Reshaping a nanobody against a DUF1508 protein

The starting design is a 118-residue nanobody, modelled with all three CDR loops and some framework against the strands and loops of its target, a DUF1508 domain-containing protein from Actinomycetota.

Target: MRFEIKADKGGNYSWWLISSNGQTVAWAGESFASKSNAKRAASSFKAGASAAAFEVYEDKGGHYRWRARRGGNTVAVGGEAFASKSNAQRAADNVQGKAGDADLGE

Starting nanobody: QVQLQESGGGLVQAGGSLRLSCAASGTTGDLIRMGWYRQAPGKEREFVATIFETGATRYADSVKGRFTISRDNAKNTVYLQMNSLKPEDTAVYYCAVSLGPFDEDDYWGQGTQVTVSS

In silico complex, binder last:
């Protein structure tokens, strides 16, 4: 897994967590004013992922997604929707277990 | 097919207020991102504000403190409360929404004119 820091269409920045097979497995769930702020948010999620509360929920389309919460805030969101709750839970557990070892660069 | 319906534009004197609304229909999942852009004549379209499914918000520096973005998830509707309007805010305002974490999934409204007279 590796973190990517990229700009969106509005010129704001975010972070994405990319698996070794190129899939987006998580992202910040928001954008930030600068690349530096996005990198700081990614670093904070990397350091705190094992302590975060990962929640699986059903979206309005009947698919399952996950989010990670810490200190009353959503700090990460799953990169895709799943047809089954168990697949969403497995994806969340994998991110929680591996995010701390993901490459963020410096 | 996601369809967007914007409302609330119009003519207002400087210092006045307007509230824009944009209702999304035909979605197949949650709206991850909802936001507003604007384009003045002869200028590039510019970012105004975005609100995310998480509740986080972003504002352009030129509108910070004067504009407030909010959303009603039950109605799939995003709002832009525009206070202390200036002639420089005159533009067509576009609603944009996204079902994914990437910009290439954005859907756009037809735009609503906001005109601020001095």
């Amino acid at each position: 897994m590796r973190f990517e820091i990229k700009a969106d269409k509005g010129g704001n920045y975010s972070w994405w967590l990319i698996s070794s097979n190129g899939q987006t497995v998580a992202w910040a769930g928001e954008s930030f004013a600068s690349k530096s702020n996005a990198k700081r948010a990614a670093s904070s999620f990397k350091a705190g992922a094992s302590a975060a509360a990962f929640e699986v929920y059903e979206d309005k389309g009947g698919h399952y997604r996950w989010r990670a919460r810490r200190g009353g805030n959503t700090v990460a969101v799953g990169g895709e929707a799943f047809a089954s709750k168990s697949n969403a839970q497995r994806a969340a557990d994998n991110v929680q277990g591996k995010a701390g070892d993901a490459d963020l660069g410096e | 097919q996601v369809q967007l319906q914007e409302s609330g534009g119009g003519l207002v004197q400087a210092g006045g207020s307007l509230r824009l609304s944009c209702a999304a229909s035909g979605t197949t999942g949650d709206l991850i991102r909802m936001g507003w852009y604007r384009q003045a004549p002869g200028k590039e379209r510019e970012f105004v504000a975005t609100i995310f499914e998480t509740g986080a918000t972003r504002y352009a520096d030129s509108v910070k403190g004067r504009f407030t973005i909010s959303r009603d998830n039950a109605k799939n509707t995003v709002y832009l409360q525009m206070n202390s309007l200036k002639p420089e805010d005159t533009a067509v305002y576009y609603c944009a929404v996204s079902l994914g974490p990437f910009d290439e999934d954005d859907y756009w409204g037809q735009g609503t004119q906001v005109t601020v007279s001095s």

CDR1 lies by target Trp27, Asp59 and Arg65, CDR2 follows target Gly29 to Ala33, and CDR3 reaches target Asp8, Lys9 and Trp16. Numbering is sequential along each chain, not by an antibody scheme. Nothing here is measured: structures and effects alike are computed predictions. Each round mutates the binder's parent sequence, meaning the best design so far.

1. What do isoleucine 32 to leucine and arginine 58 to glutamate do to complex formation? Ile32 rests on target Trp27, and Arg58 on target Ser31, Phe32 and Ala33. Complex formation is predicted to be strongly disfavoured, and the parent stays. No reliable pose emerges, so the altered branching and the reversed charge both remain suspects.

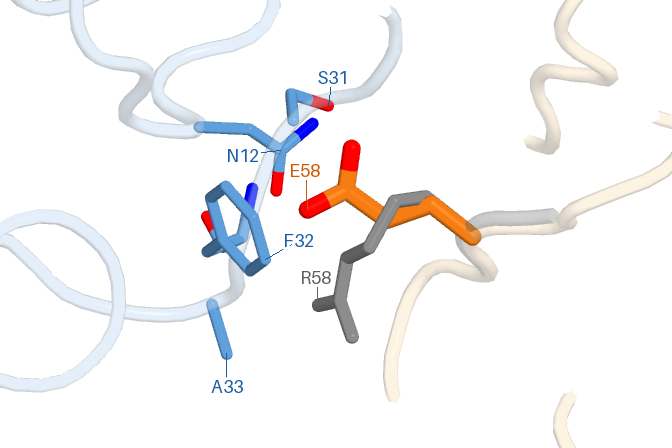
Arginine 58 to glutamate, overlaid on the parent's pose, with the old side chain gray, the new one orange and target Asn12, Ser31, Phe32 and Ala33 blue. The close-ups each come from a single predicted structure, whose polar contacts are dashed; a bond that most other predictions lack is treated as absent in the text.

2. Does aspartate 106 to tyrosine hurt binding? Asp106, in CDR3, only grazes target Lys9. Yes, predicted binding suffers, and the mutation is dropped. The tyrosine finds no lasting contact, so in this setting it may give up a weak attraction to the lysine for nothing.

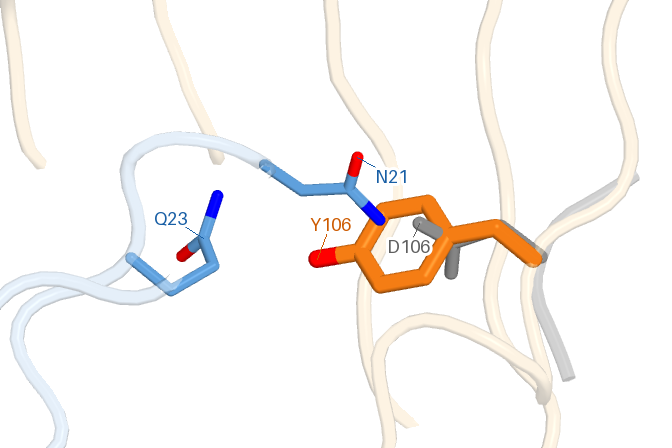
Aspartate 106 to tyrosine, overlaid on the new pose, with target Asn21 and Gln23.

3. Are glycine 29 to tryptophan and isoleucine 32 to valine likely to harm the interaction? Binder Gly29 brushes target Asp59 and Gly61, while Ile32 lies on target Trp27. Yes, the predicted harm is large, and both are discarded. The binder cannot be placed with confidence. The big ring may crowd CDR1, or valine may be too short for the target tryptophan.

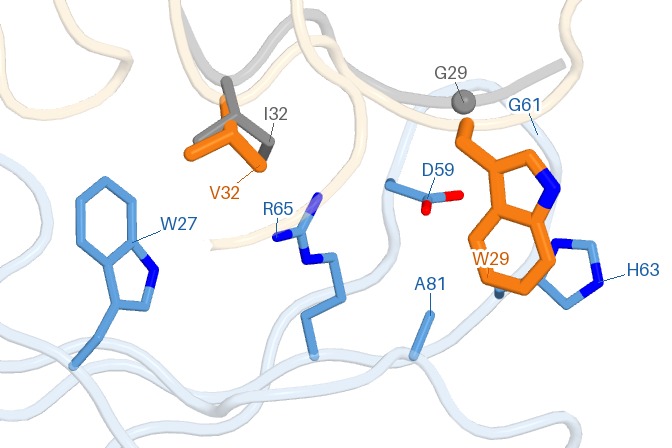
Glycine 29 to tryptophan and isoleucine 32 to valine, with target Trp27, Asp59, Gly61 and His63.

4. Were the binder to carry phenylalanine 102 to aspartate, how would it fare? Phe102, in CDR3, packs against target Trp16 and Thr24. It is predicted to do better, and becomes the parent sequence. Asp102 hydrogen-bonds to target Trp16, while binder Arg33 gains packing on target Trp27 and Arg58 on target Asn12. A smaller side chain may let the surrounding surface settle closer.

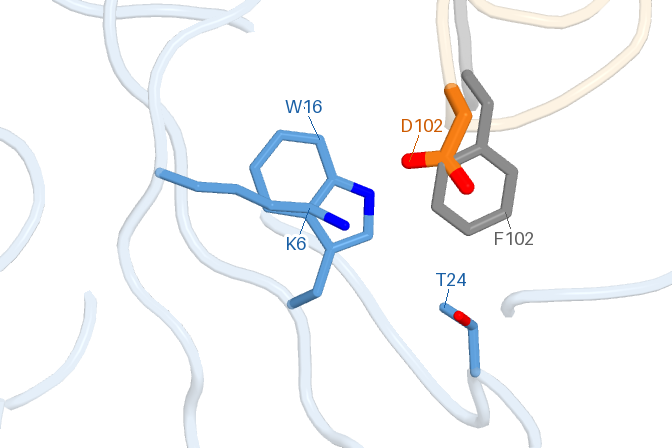
Phenylalanine 102 to aspartate, with target Lys6, Trp16 and Thr24.

5. How does aspartate 30 to asparagine affect complex formation? Asp30 touches target Asp59, hydrogen-bonds to the backbone of target Lys60 and forms a salt bridge with target Arg65. The complex is predicted to be much less favoured, so aspartate stays. Asn30 keeps only the Asp59 contact, and binder Arg33 and Asp103 lose contacts too. Since the two side chains are nearly the same shape, the negative charge probably anchors CDR1.

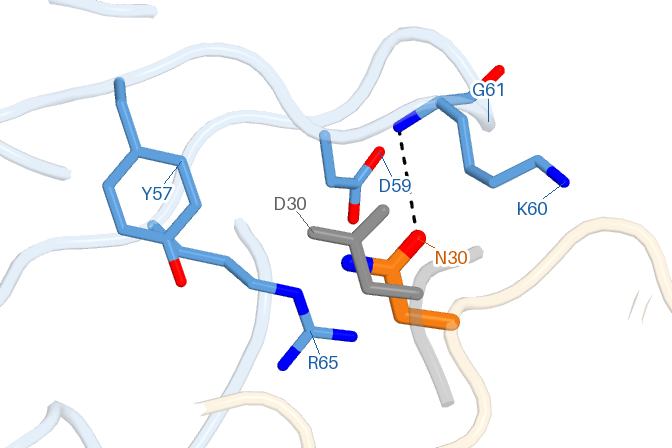
Aspartate 30 to asparagine, with target Asp59, Lys60 and Arg65.

6. Does aspartate 102 to leucine hurt binding? Asp102 hydrogen-bonds to target Trp16. No, predicted binding is essentially unchanged, and the parent is kept. Leucine packs on that tryptophan instead, while binder Arg33 loses its packing on target Trp27. Both residues are smaller than phenylalanine, which suggests that size matters more here than polarity.

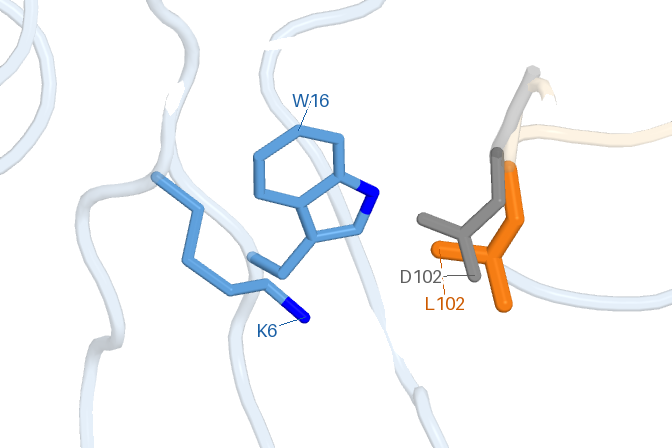
Aspartate 102 to leucine, with target Lys6 and Trp16.

7. Would aspartate 103 to leucine and glutamate 104 to aspartate harm the interaction? Asp103 hydrogen-bonds with target Lys9 but sits beside the like charge of target Asp8, and Glu104 skims Lys9. No, the interaction is expected to stay about the same, and the parent stands. Leu103 packs on target Trp16 and Trp27, while Asp104 still skims Lys9. Hydrophobic contact and relief from repulsion may offset the lost hydrogen bonding.

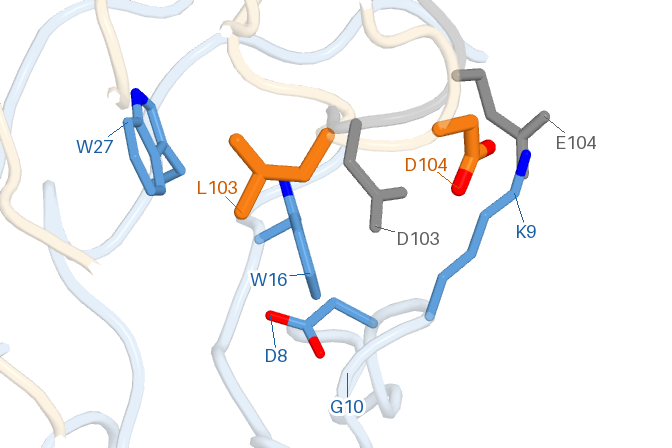
Aspartate 103 to leucine and glutamate 104 to aspartate, with target Asp8, Lys9, Trp16 and Trp27.

8. How would a binder with phenylalanine 52 to glycine and arginine 58 to glutamine compare with the parent? Phe52 covers target Trp27 and Gly29 to Ser31, and Arg58 hydrogen-bonds to target Asn12 and lies along target Ser31 to Ala33. It is predicted to fare far worse and is set aside, with no dependable pose. Removing the ring plausibly hollows out the CDR2 contact, though glutamine may contribute.

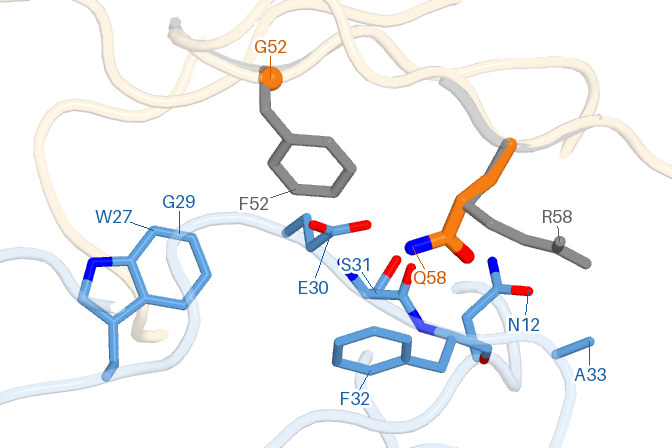
Phenylalanine 52 to glycine and arginine 58 to glutamine, overlaid on the parent's pose, with target Asn12, Trp27 and Gly29 to Ala33.

9. What follows for the complex from arginine 33 to asparagine and aspartate 102 to histidine? Arg33 forms a salt bridge with target Asp8 and leans on target Trp27, while Asp102 bonds to target Trp16. Its formation is predicted to be heavily disfavoured, and neither is kept. Asn33 holds no steady contact, although His102 packs on Trp16 and hydrogen-bonds to target Thr24. Losing arginine's reach and charge could explain this, as could returning a ring to position 102.

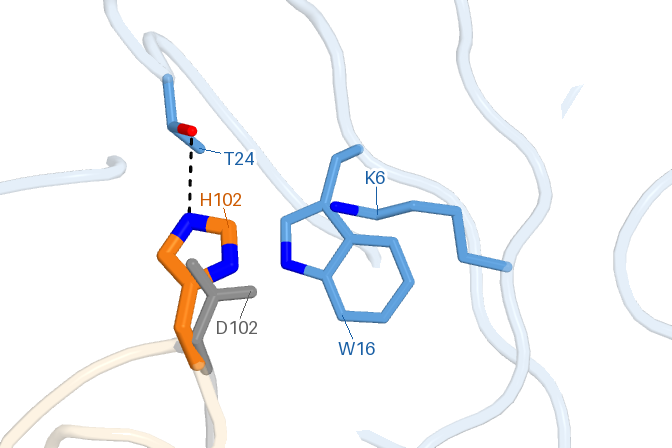
Aspartate 102 to histidine, with target Lys6, Trp16 and Thr24.

10. Do glycine 29 to aspartate and aspartate 106 to glutamate hurt binding? Binder Gly29 is at the fringe of target Asp59 and Gly61, and Asp106 at the fringe of target Lys9. Yes, modelled binding is weaker, so the parent remains. Asp29 just reaches target His63, and Glu106 still grazes Lys9. These faint contacts explain little, but CDR1 may need glycine's flexibility.

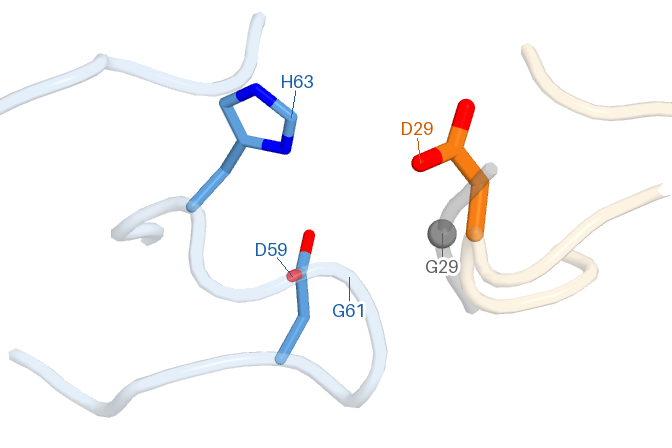
Glycine 29 to aspartate, with target Asp59, Gly61 and His63.

11. Is the interaction likely to suffer from phenylalanine 52 to tryptophan and aspartate 102 to glutamate? Phe52 lies over target Trp27 and Gly29 to Ser31, and Asp102 bonds to target Trp16. Yes, it is predicted to suffer badly, and the pair is rejected. The pose becomes uncertain. Both mutations keep the chemistry but add size, so either may overfill its site.

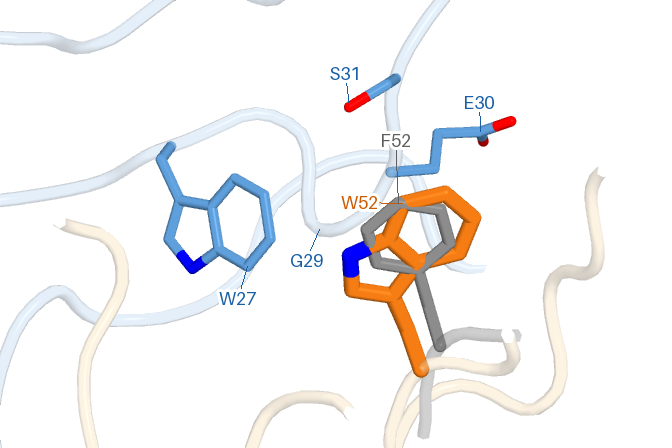
Phenylalanine 52 to tryptophan, with target Trp27, Gly29, Glu30 and Ser31.

12. With isoleucine 32 to glutamate and arginine 58 to aspartate, how would the binder fare? Ile32 contacts target Trp27, and Arg58 spans target Asn12 and Ser31 to Ala33. The prediction is far worse than for the parent, which stays. No trustworthy pose is found. Carboxylates are costly to bury and probably suit these uncharged patches poorly, though their effects cannot be separated.

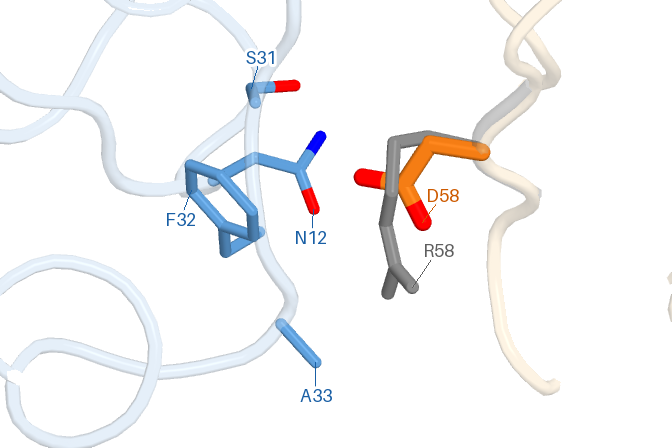
Arginine 58 to aspartate, overlaid on the parent's pose, with target Asn12, Ser31, Phe32 and Ala33.

13. What do proline 101 to isoleucine and aspartate 102 to tryptophan mean for complex formation? Pro101 sits on target Trp27, and Asp102 bonds to target Trp16. Formation is predicted to be greatly disfavoured, and both are dropped. The model settles on no clear pose. CDR3 may miss proline's rigidity, or lack room for a large ring.

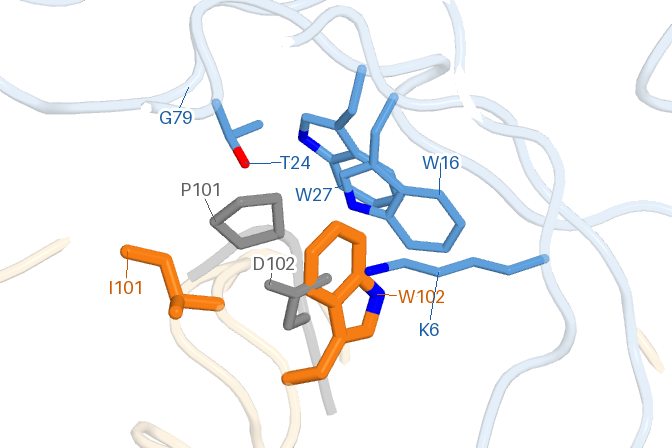
Proline 101 to isoleucine and aspartate 102 to tryptophan, overlaid on the parent's pose, with target Trp16, Thr24 and Trp27.

14. Do glycine 29 to leucine and glutamate 104 to aspartate hurt binding? Binder Gly29 lightly meets target Asp59 and Gly61, as Glu104 does target Lys9. Yes, predicted binding declines, and the parent is retained. Leu29 packs on target His63, and Asp104 has no stable contact. Asp104 also appeared in the neutral round 7, so suspicion falls more on replacing the glycine.

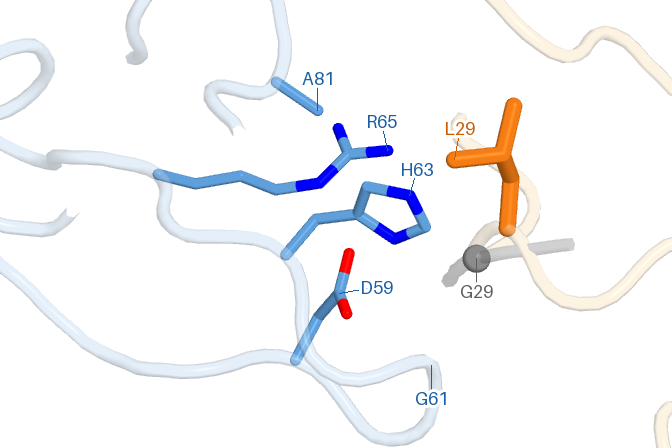
Glycine 29 to leucine, with target Asp59, Gly61 and His63.

15. Might threonine 54 to aspartate and aspartate 103 to proline harm the interaction? Thr54 hydrogen-bonds to the backbone of target Gly29 and touches target Thr74, while Asp103 bonds with target Lys9, partly through its own backbone. Yes, severe harm is predicted, and neither carries forward. No convincing pose remains. Proline lacks a backbone NH and restricts the loop, and Asp54 may be repelled by target Glu30, so either could be responsible.

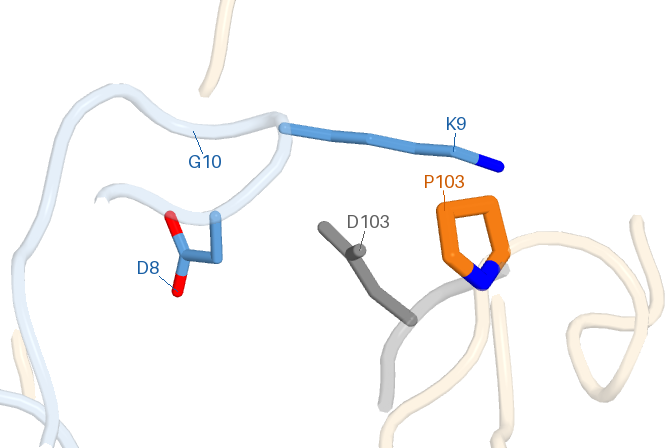
Aspartate 103 to proline, overlaid on the parent's pose, with target Asp8, Lys9 and Gly10.

16. Were the binder to carry aspartate 30 to threonine and arginine 58 to leucine, how would it compare? Asp30 engages target Asp59, Lys60 and Arg65, and Arg58 meets target Asn12 and Ser31 to Ala33. It is expected to do much worse, leaving the parent in place. Thr30 only brushes its former partners, while Leu58 packs on Asn12 and Ser31. Given round 5, the lost salt bridge is the likelier cause.

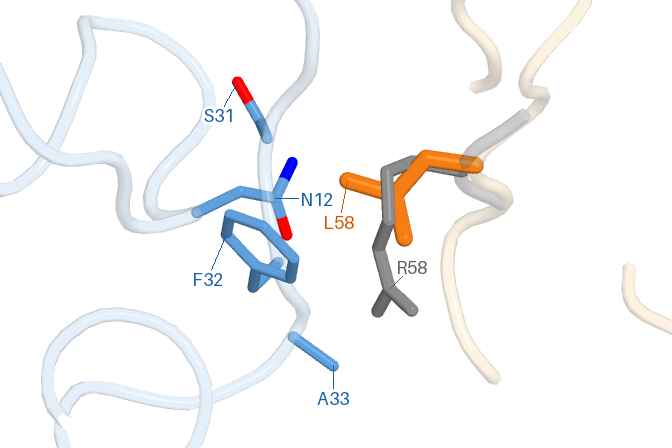
Arginine 58 to leucine, with target Asn12, Ser31, Phe32 and Ala33.

17. How do arginine 58 to isoleucine and aspartate 106 to tyrosine affect complex formation? Arg58 bonds to target Asn12 and lies along target Ser31 to Ala33, and Asp106 grazes target Lys9. Formation is predicted to be favoured, and both enter the parent sequence. Ile58 packs on Asn12, Ser31 and Phe32, and Tyr106 on Lys9. Binder Tyr37 reaches target Gly10, while Pro101 and Asp102 gain hydrogen bonds to target Trp16 and Thr24, respectively. Tyr106 alone was unfavourable in an earlier parent, so its value may depend on its neighbours, or Ile58 may outweigh it.

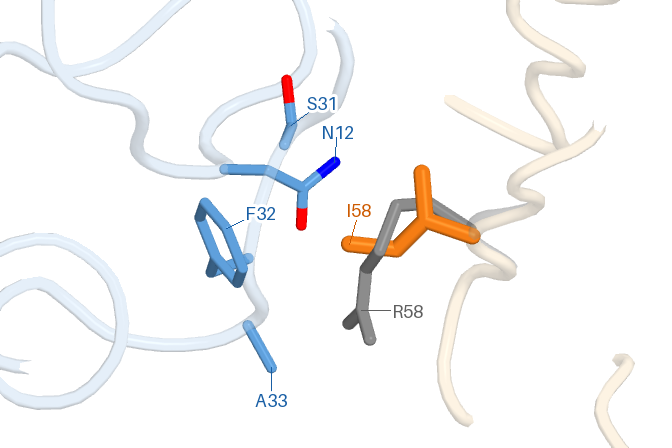
Arginine 58 to isoleucine, with target Asn12, Ser31, Phe32 and Ala33.

18. Do proline 101 to lysine and aspartate 103 to lysine hurt binding? Pro101 bonds through its backbone to target Trp16 and packs on target Thr24, Trp27 and Gly79, while Asp103 contacts target Asp8 and Lys9. Yes, predicted binding falls sharply, and the parent stays. The binder has no well-defined pose. Losing proline may loosen the loop, and added positive charge may repel target Lys9.

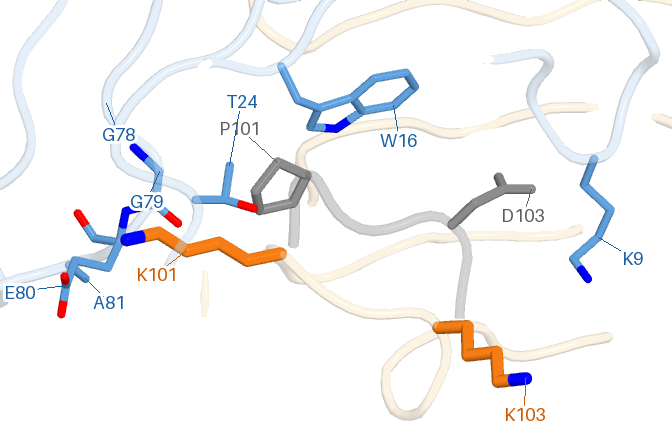
Proline 101 and aspartate 103 to lysine, overlaid on the parent's pose, with target Lys9, Trp16, Thr24 and Gly79.

19. Are threonine 28 to arginine and glycine 100 to serine likely to harm the interaction? Thr28 skims target Gly61, and Gly100 has no regular partner. No, they are predicted to help, and both are kept. Neither gains a contact, and binder Ile58 and Asp103 lose some packing, so the contacts do not explain the improvement.

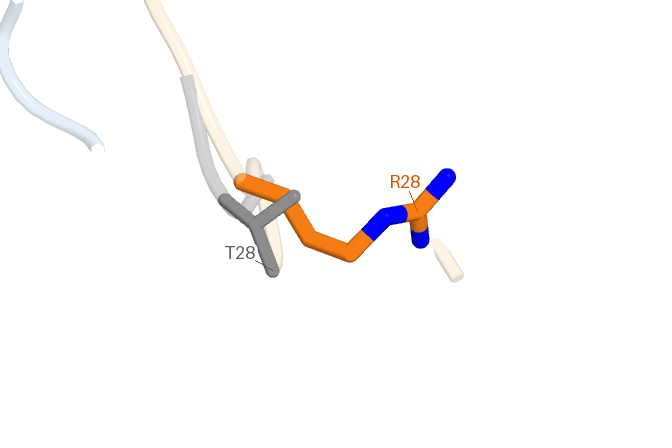
Threonine 28 to arginine, with no target residue close enough to be drawn.

The round 19 design, carrying Arg28, Ile58, Ser100, Asp102 and Tyr106, is the best overall. It is predicted to be far better than the start, with a confidently modelled interface.

Final nanobody: QVQLQESGGGLVQAGGSLRLSCAASGTRGDLIRMGWYRQAPGKEREFVATIFETGATIYADSVKGRFTISRDNAKNTVYLQMNSLKPEDTAVYYCAVSLSPDDEDYYWGQGTQVTVSS

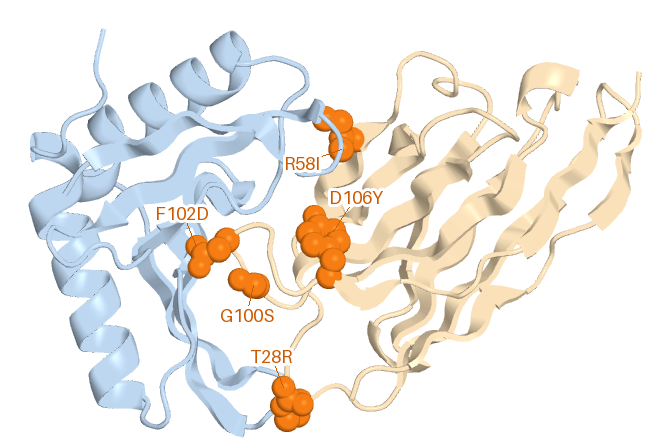
The final complex, with the target pale blue, the binder pale orange and side chains that differ from the start as orange spheres.

Against this target, the predictions most clearly favour a negative charge at binder position 30, facing target Arg65, which binder Glu53 also engages. They favour a modest side chain at 102, aspartate or leucine, beside target Trp16. Target Trp27 is covered by binder Ile32, Arg33, Phe52 and Pro101, and Thr54 bonds to the backbone of target Gly29. These all look worth keeping, though each was changed only alongside another mutation.

The best design also sets isoleucine 58 against target Asn12 and Phe32, and aromatic Tyr37, Phe47, Tyr106 and Trp108 around target Lys9 and Gly10. Position 103 appears to accept aspartate or leucine. The predictions argue against neutralising Asp30 and, less directly, against replacing binder Gly29, resizing Phe52, placing acids at 32 or 58, or putting large rings at 102.